The target is the Antitoxin SocA-like Panacea domain-containing protein from Lactobacillaceae.

Target sequence: MSMMELSKHVLNVGRNCGVTNLQLQKVMYFTLKDYLKDEGESEFIEKLYDKPFETWQYGPVVPDLYYRYSGNGSMTINDEGKYNNKYSIFDKAIKKYLSEDVFELVERSHQEKFWKEHQGENQERDEYTLDDIIGE

Starting antibody Fv, numbered sequentially along each chain: VH: EVKLVESGGGLVQPGGSLSLSCAASGFDFDDYTETWVRQPPGKALEWLALINTKFLGDTTEYSASVKGRFTISRDNSQSILYLQMNALRAEDSATYYCTRENELAPQAHYWGQGTTLTVSS VL: DIQMTQSPASLSVSVGETVTITCRATKNIRGALAWYQQKQGRSPQLLVYAASYLADGVPSRFSGSGSGTQFSLRINSLQSEDFGNYYCQHDRSYPKTFGGGTKLEIK

Predicted structure:
Amino acid sequence: MSMMELSKHVLNVGRNCGVTNLQLQKVMYFTLKDYLKDEGESEFIEKLYDKPFETWQYGPVVPDLYYRYSGNGSMTINDEGKYNNKYSIFDKAIKKYLSEDVFELVERSHQEKFWKEHQGENQERDEYTLDDIIGE
Amino acid sequence: EVKLVESGGGLVQPGGSLSLSCAASGFDFDDYTETWVRQPPGKALEWLALINTKFLGDTTEYSASVKGRFTISRDNSQSILYLQMNALRAEDSATYYCTRENELAPQAHYWGQGTTLTVSS
Amino acid sequence: DIQMTQSPASLSVSVGETVTITCRATKNIRGALAWYQQKQGRSPQLLVYAASYLADGVPSRFSGSGSGTQFSLRINSLQSEDFGNYYCQHDRSYPKTFGGGTKLEIK
């Protein structure tokens, strides 16, 4: 169970429409947010959340995932990922967020209390806990 | 292909003003953070200023060495980045580069060829 | 402001040797460090980002390492095209300061 594994699952679900690194980060964030608001913090999600999101300029980002899928300016990730049945519970939310405009998702994340409160003067980056993702 | 071309450098007297331009092509210009970096002859690179994406309101940041004297701006309809330089000093003599950052990370992935400013009395 | 100190300032080496250049930050920058190469008369080019990730097209003889306040760039089996200047830069906060540079010369 890991955020890396979930990222590969998301890439596979979206393999036919082209998933950007930015889109991957937002889809994962809002998919987990939906789950947490519906189900709360479970042992499943606590084990999954092994690498936290941080408050980056373009909204929540898991740094290690960003760097893995980055590359010299590439917008579209050239990796088909790997579907894993343990994450199939997320498929509906993943498909929903893959269909949305990624910059609308960025803007939505910017309106969240945690992101706003953790915009330091010097572009500081703070980690989200599961409670911070739930918000409110 | 991402391309950045600086222009407007030249010879200026101390106290003078000059505006540099950077023509950009090959990408959606206002979706990216653009920066100015300079290099005095034979010396190290110096980060000067940036302008953020339209989604962040085109906010700007400056190094202390140029804050108050230099202004970064851009024309998104023409895809041109500007650096207005006022109250020029001899230490402002340098080659000036424009750069574009990656959409998520603040590394300068693309660089122009540079334009040279000489401030001489 | 976070200052970056590179060492050595210059290095004279032969083709085929292994070189290590270091960069030290005055504050913890985690992994927010990039390395650039600048050949004489040319613009800088990104070599390494996030301390250890190679930019596209960069030969595997280059490697970056480090975190926190200390970072290194290693060039294995130096080639003639590797001579020039090398700069580190942090991207942890504004201003995104560069190191003072390392000049790599043929012995």

All structures and binding effects here are computed, and none has been tested experimentally.

## Trial 1

What does light Ser93Asp do in CDR-L3? It is predicted to be harmful, so the starting design remains the current lead. Serine packed against target Asn122, whereas the variant cannot be placed reliably. A negative charge near target Glu124 may be unwelcome.

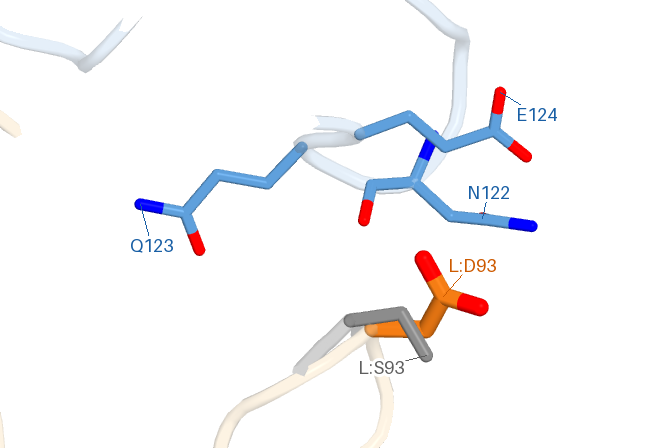
Light Ser93Asp, overlaid on the earlier pose near target Asn122, Gln123 and Glu124, with the old side chain gray, the new orange and the target blue. Here and below, any dashes link polar atoms that lie close in one sampled model; only those that persist from model to model count as bonds in the text.

## Trial 2

How do heavy Leu56Gln, heavy Leu104Ser and light Asp56His fare together? They score below the current lead and are dropped. Heavy Leu56 lay against target Gln57, heavy Leu104 against target Leu22, Tyr58 and Tyr66, and light Asp56 grazed target Asn72. The variant's pose is uncertain. Lost hydrophobic packing is a plausible cause, but no mutation is isolated.

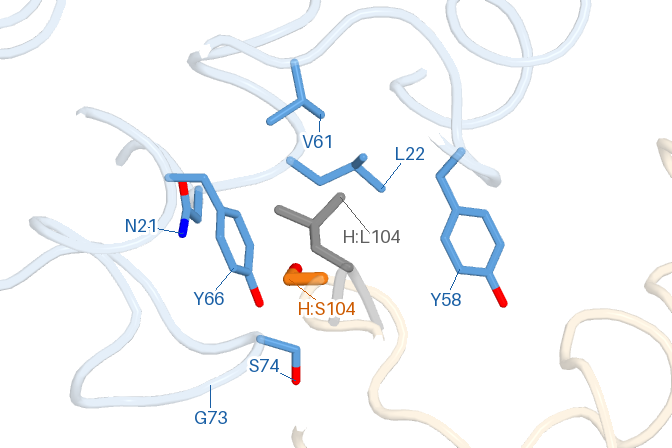
Heavy Leu104Ser near target Leu22, Tyr58 and Tyr66.

## Trial 3

What follows from light Tyr53Asp in CDR-L2? The model finds it less likely to bind, and it is discarded. Tyrosine rested on target Tyr67, and the variant has no dependable pose. Short, charged aspartate probably covers that ring poorly and may repel target Asp64.

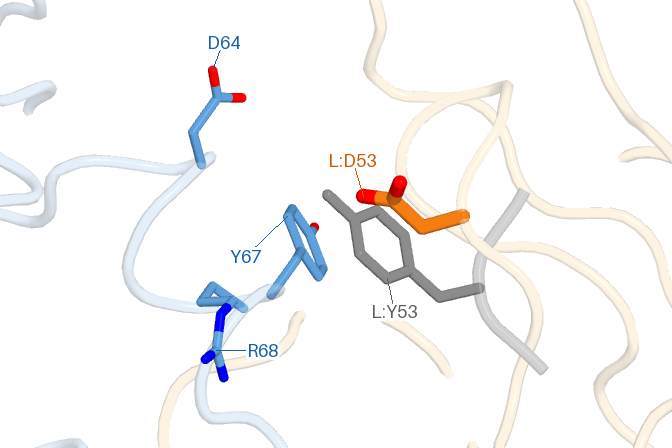
Light Tyr53Asp near target Asp64, Tyr67 and Arg68.

## Trial 4

What about light Tyr49Lys, Tyr53Arg and Arg92Val together? The combination is predicted to be harmful and is set aside. Both tyrosines packed on target Tyr67, while light Arg92 brushed target Gln123, Glu124 and Arg125. With the new pose unresolved, the cost cannot be assigned to any one mutation.

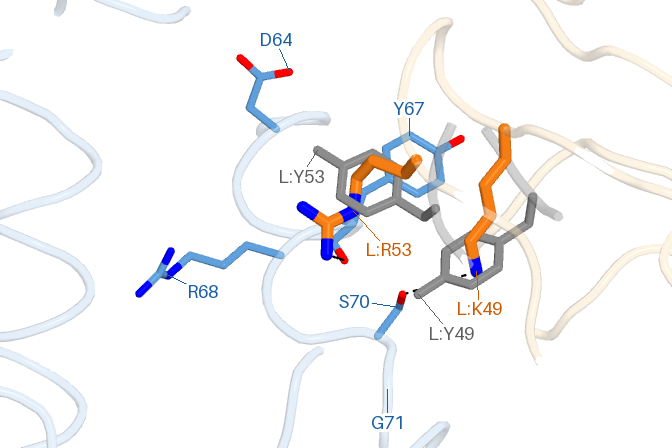
Light Tyr53Arg and Tyr49Lys near target Tyr67 and Ser70.

## Trial 5

How does light Tyr94Leu fare in CDR-L3? It scores far above the starting design and becomes the current lead. Tyrosine packed on target Gln123. Leucine packs on both Asn122 and Gln123 and forms a backbone-to-backbone hydrogen bond with Asn122, suggesting that a smaller side chain lets the loops settle together.

Elsewhere, light Arg92 gains a salt bridge to target Glu124, heavy Phe55 reaches target Glu107, and heavy Leu104 reaches target Trp56.

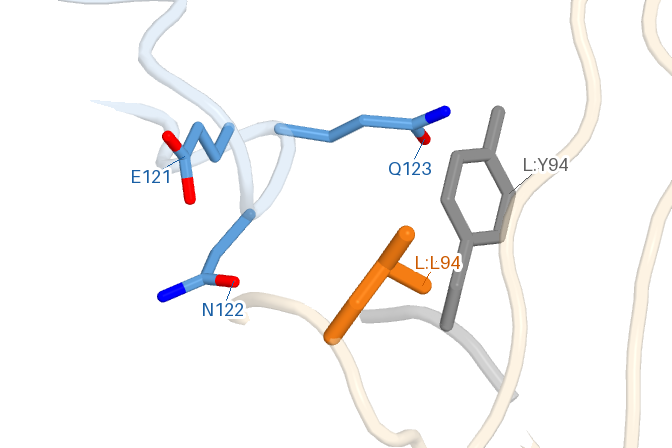
Light Tyr94Leu near target Asn122 and Gln123.

## Trial 6

What does heavy Leu104Ile do in CDR-H3? It is predicted to be harmful, so leucine stays. Isoleucine still meets target Trp56, Tyr58 and Tyr66, but loses target Leu22 and the backbone hydrogen bond to Tyr66. Branching next to the backbone may limit its reach into this hydrophobic patch.

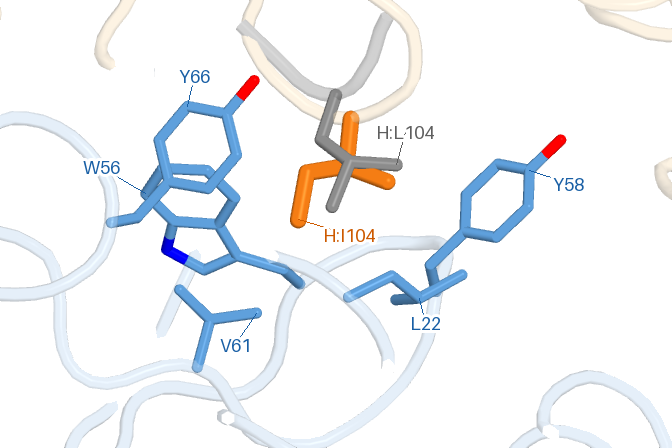
Heavy Leu104Ile near target Leu22, Trp56, Tyr58 and Tyr66.

## Trial 7

And heavy Leu104Met? It is predicted to be harmless, scoring about level, and the current lead stands. Flexible methionine keeps leucine's packing on target Leu22, Trp56, Tyr58 and Tyr66, though it too lacks the hydrogen bond. Reaching Leu22 therefore seems to matter more than that bond.

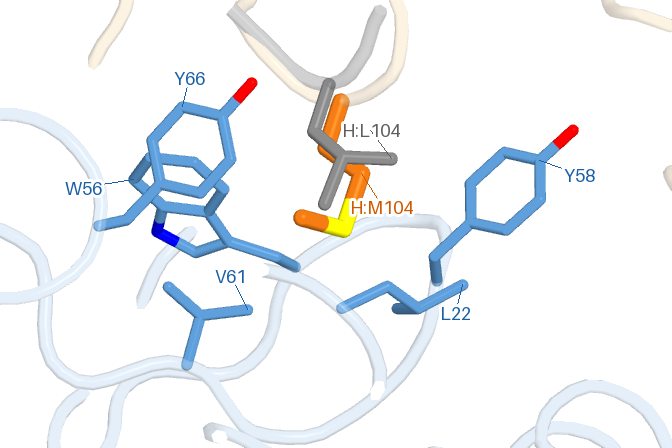
Heavy Leu104Met near target Leu22, Trp56, Tyr58 and Tyr66.

## Trial 8

How does heavy Gln107Met fare in CDR-H3? It scores below the current lead and is dropped. Glutamine hydrogen-bonded to target Tyr67, which methionine only skims. The likely cost is a polar contact lost with little packing in return.

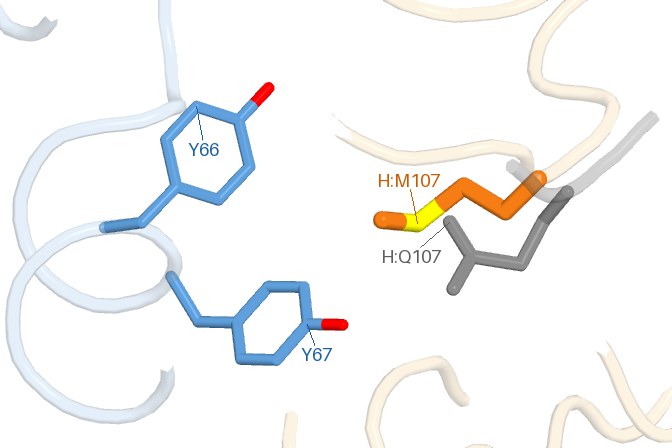
Heavy Gln107Met near target Tyr66 and Tyr67.

## Trial 9

What comes of light Tyr53Phe? Predicted binding is essentially unchanged, and tyrosine stays. Phenylalanine preserves the packing on target Tyr67 and adds target Arg68, so the hydroxyl appears dispensable.

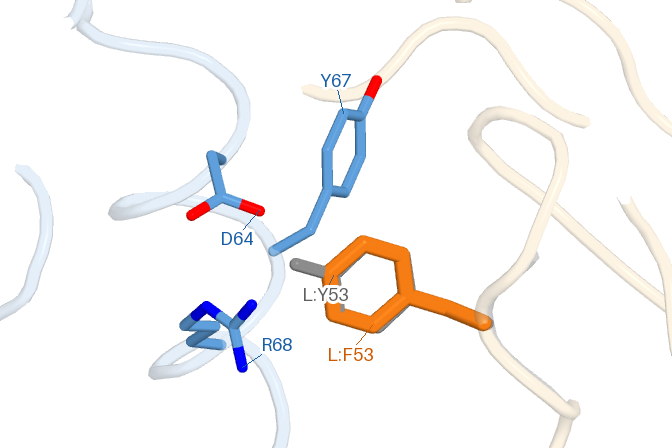
Light Tyr53Phe near target Tyr67 and Arg68.

## Trial 10

What does light Leu94Ile do? By the model, it is far less likely to bind, and leucine is retained. Isoleucine keeps both the backbone hydrogen bond to target Asn122 and the packing on Asn122 and Gln123. The contacts do not explain this large drop.

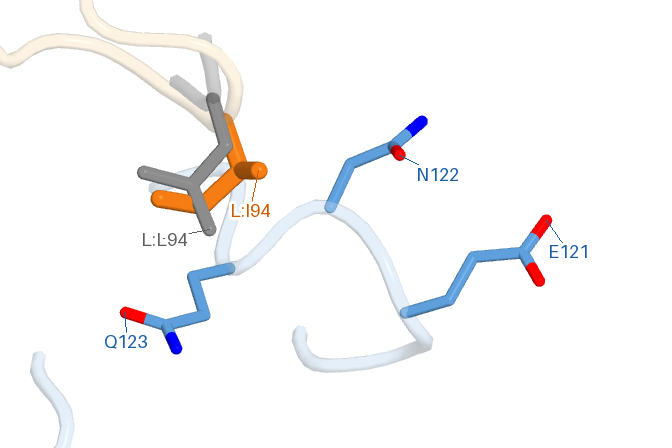
Light Leu94Ile near target Asn122 and Gln123.

## Trial 11

How does heavy Ala105Ile fare in CDR-H3? It scores far below the current lead and is discarded. Alanine lightly touched target Tyr66 and Tyr67, whereas isoleucine packs on Tyr66. Light Tyr49 gains a hydrogen bond to target Ser70, but heavy Gln107 loses its bond to target Tyr67, and light Arg92 its salt bridge to target Glu124. Bulk close to the backbone may shift the interface.

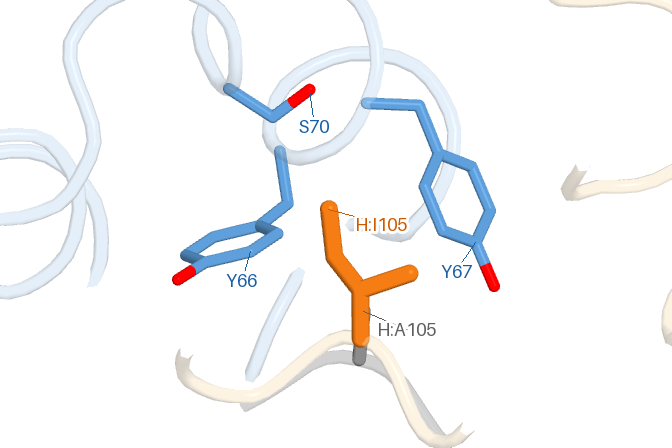
Heavy Ala105Ile near target Tyr66, Tyr67 and Ser70.

## Trial 12

What follows from heavy Glu103Phe in CDR-H3? It is predicted to be helpful and joins the current lead. Glutamate packed on target Ser74 and hydrogen-bonded to its backbone. Phenylalanine packs on target Gly73 and Ser74, and its own backbone bonds to target Tyr66. An uncharged ring probably suits the edge of the hydrophobic patch better.

Light Tyr49 also gains a hydrogen bond to target Ser70, although heavy Leu104 loses its packing on target Trp56 and Tyr66.

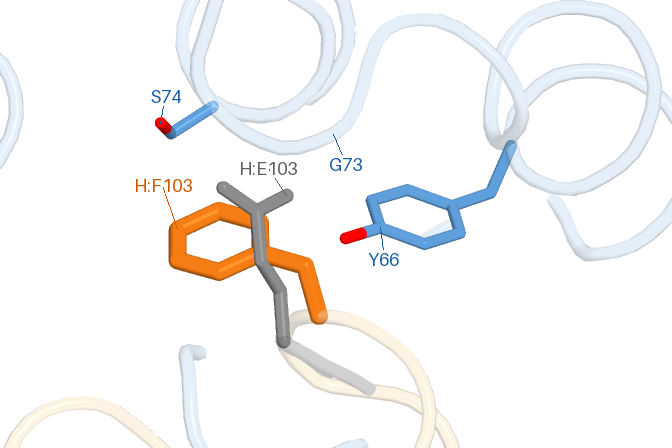
Heavy Glu103Phe near target Tyr66, Gly73 and Ser74.

## Trial 13

How do heavy Leu104Met, heavy Ala105Leu and light Ala32Tyr fare together? The model finds the variant more likely to bind, and all three carry forward. Heavy Met104 adds target Trp56 and Tyr66 to leucine's contacts with Leu22 and Tyr58. Heavy Leu105 covers target Tyr66 and Tyr67, where alanine met only Tyr67. In CDR-L1, light Ala32 grazed target Arg125, while tyrosine packs on it and also packs against and hydrogen-bonds to target Glu54 and Trp56.

Heavy Phe103 leaves target Gly73 and reaches Leu22 and Tyr58, while heavy Gln107 lets go of target Tyr67. Fuller coverage of the aromatic surface may explain the gain, but no single mutation can be credited.

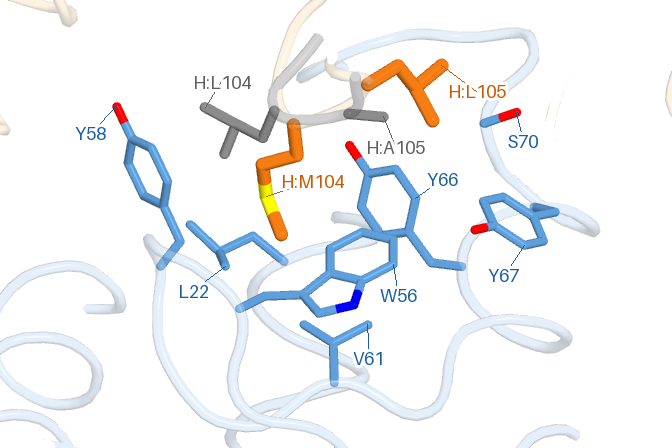
Heavy Leu104Met and Ala105Leu near target Leu22, Trp56, Tyr58, Tyr66 and Tyr67.

## Trial 14

What does heavy Phe103Met do? It scores below the current lead, so phenylalanine stays. Methionine retains target Tyr58 and the backbone bond to target Tyr66, but loses Leu22 and Ser74. A new salt bridge from light Asp91 to target Arg125 does not compensate, suggesting that the broad ring fills this space better.

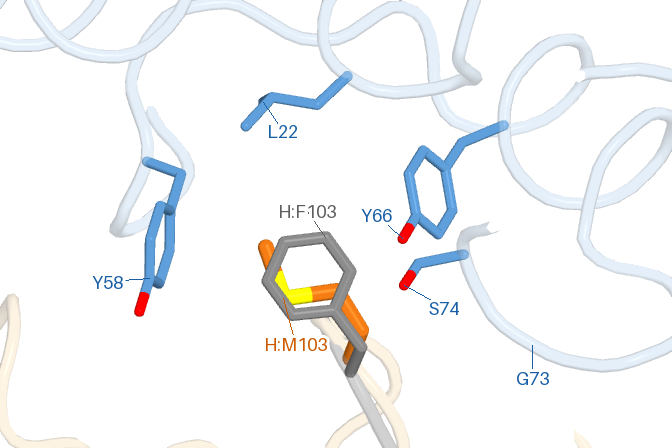
Heavy Phe103Met near target Leu22, Tyr58, Tyr66 and Ser74.

## Trial 15

What about light Tyr32Asn? It is predicted to be harmless but no improvement, and tyrosine remains. Asparagine trades tyrosine's contacts with target Glu54, Trp56 and Arg125 for a hydrogen bond to Arg125. Light Asp91 gains a salt bridge to target Arg125, while light Arg92 loses one to target Asp126. These exchanges may balance out.

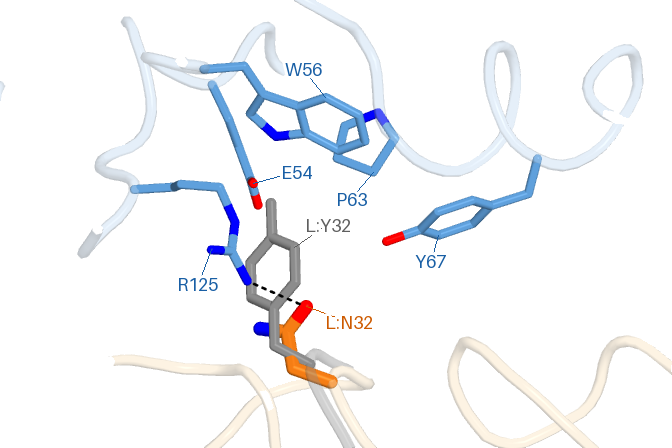
Light Tyr32Asn near target Glu54, Trp56 and Arg125.

## Trial 16

How does light Tyr53Arg fare alone? It scores about level with the current lead and is not adopted. Like tyrosine, arginine packs on target Tyr67, and it adds a hydrogen bond to that residue's backbone. Its long side chain can apparently replace a ring, so it may not have caused the loss in trial 4, though the background differed.

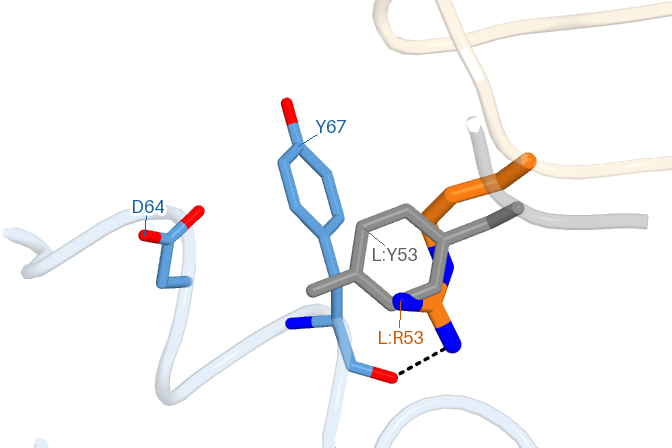
Light Tyr53Arg near target Asp64 and Tyr67.

## Trial 17

What comes of heavy Phe103Arg? It is predicted to be harmful and is dropped. Arginine gives up phenylalanine's contacts with target Leu22, Tyr58, Tyr66 and Ser74. It instead hydrogen-bonds to the backbone of target Gln123 and lies against the like-charged Arg125. Heavy Met104 loses target Leu22, and heavy Leu105 loses target Tyr66 and Tyr67. Charge repulsion and lost packing probably both contribute.

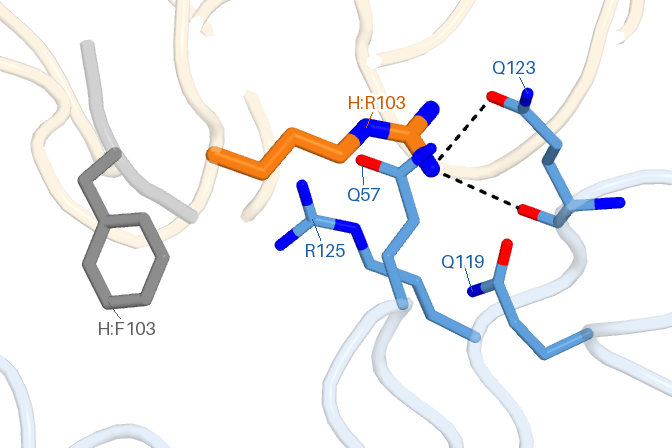
Heavy Phe103Arg near target Gln123 and Arg125, with the old binder overlaid on the new pose.

## What the predictions favor

The best design comes from trial 13 and scores far above the start, with a confidently modeled interface. It carries heavy Glu103Phe, Leu104Met and Ala105Leu, and light Ala32Tyr and Tyr94Leu.

Final sequence: VH: EVKLVESGGGLVQPGGSLSLSCAASGFDFDDYTETWVRQPPGKALEWLALINTKFLGDTTEYSASVKGRFTISRDNSQSILYLQMNALRAEDSATYYCTRENFMLPQAHYWGQGTTLTVSS VL: DIQMTQSPASLSVSVGETVTITCRATKNIRGYLAWYQQKQGRSPQLLVYAASYLADGVPSRFSGSGSGTQFSLRINSLQSEDFGNYYCQHDRSLPKTFGGGTKLEIK

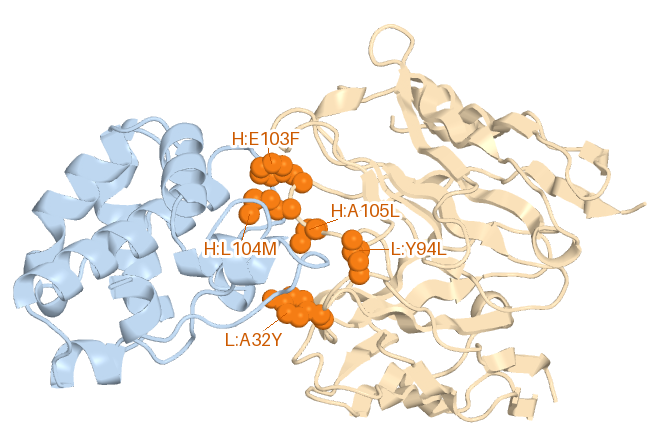
The final complex, with the target pale blue, the binder pale orange and side chains that differ from the start as orange spheres.

The predictions favor hydrophobic CDR-H3 side chains over target Leu22, Trp56, Tyr58, Tyr66 and Tyr67: phenylalanine at heavy 103, leucine or methionine at heavy 104, and leucine at heavy 105, though that was tested only in combination. Heavy Phe55 and Leu56 extend the packing around target Tyr58.

On the light chain, they favor leucine at 94 against target Asn122 and Gln123, and tyrosine, phenylalanine or arginine at 53 against target Tyr67. Light 32 accepts tyrosine or asparagine. Light Arg30 and Arg92, never mutated alone, complement target Glu54, Glu124 and Asp126.

The predictions argue against isoleucine at heavy 104, heavy 105 or light 94, aspartate at light 53 or 93, methionine at heavy 103 or 107, and glutamate or arginine at heavy 103.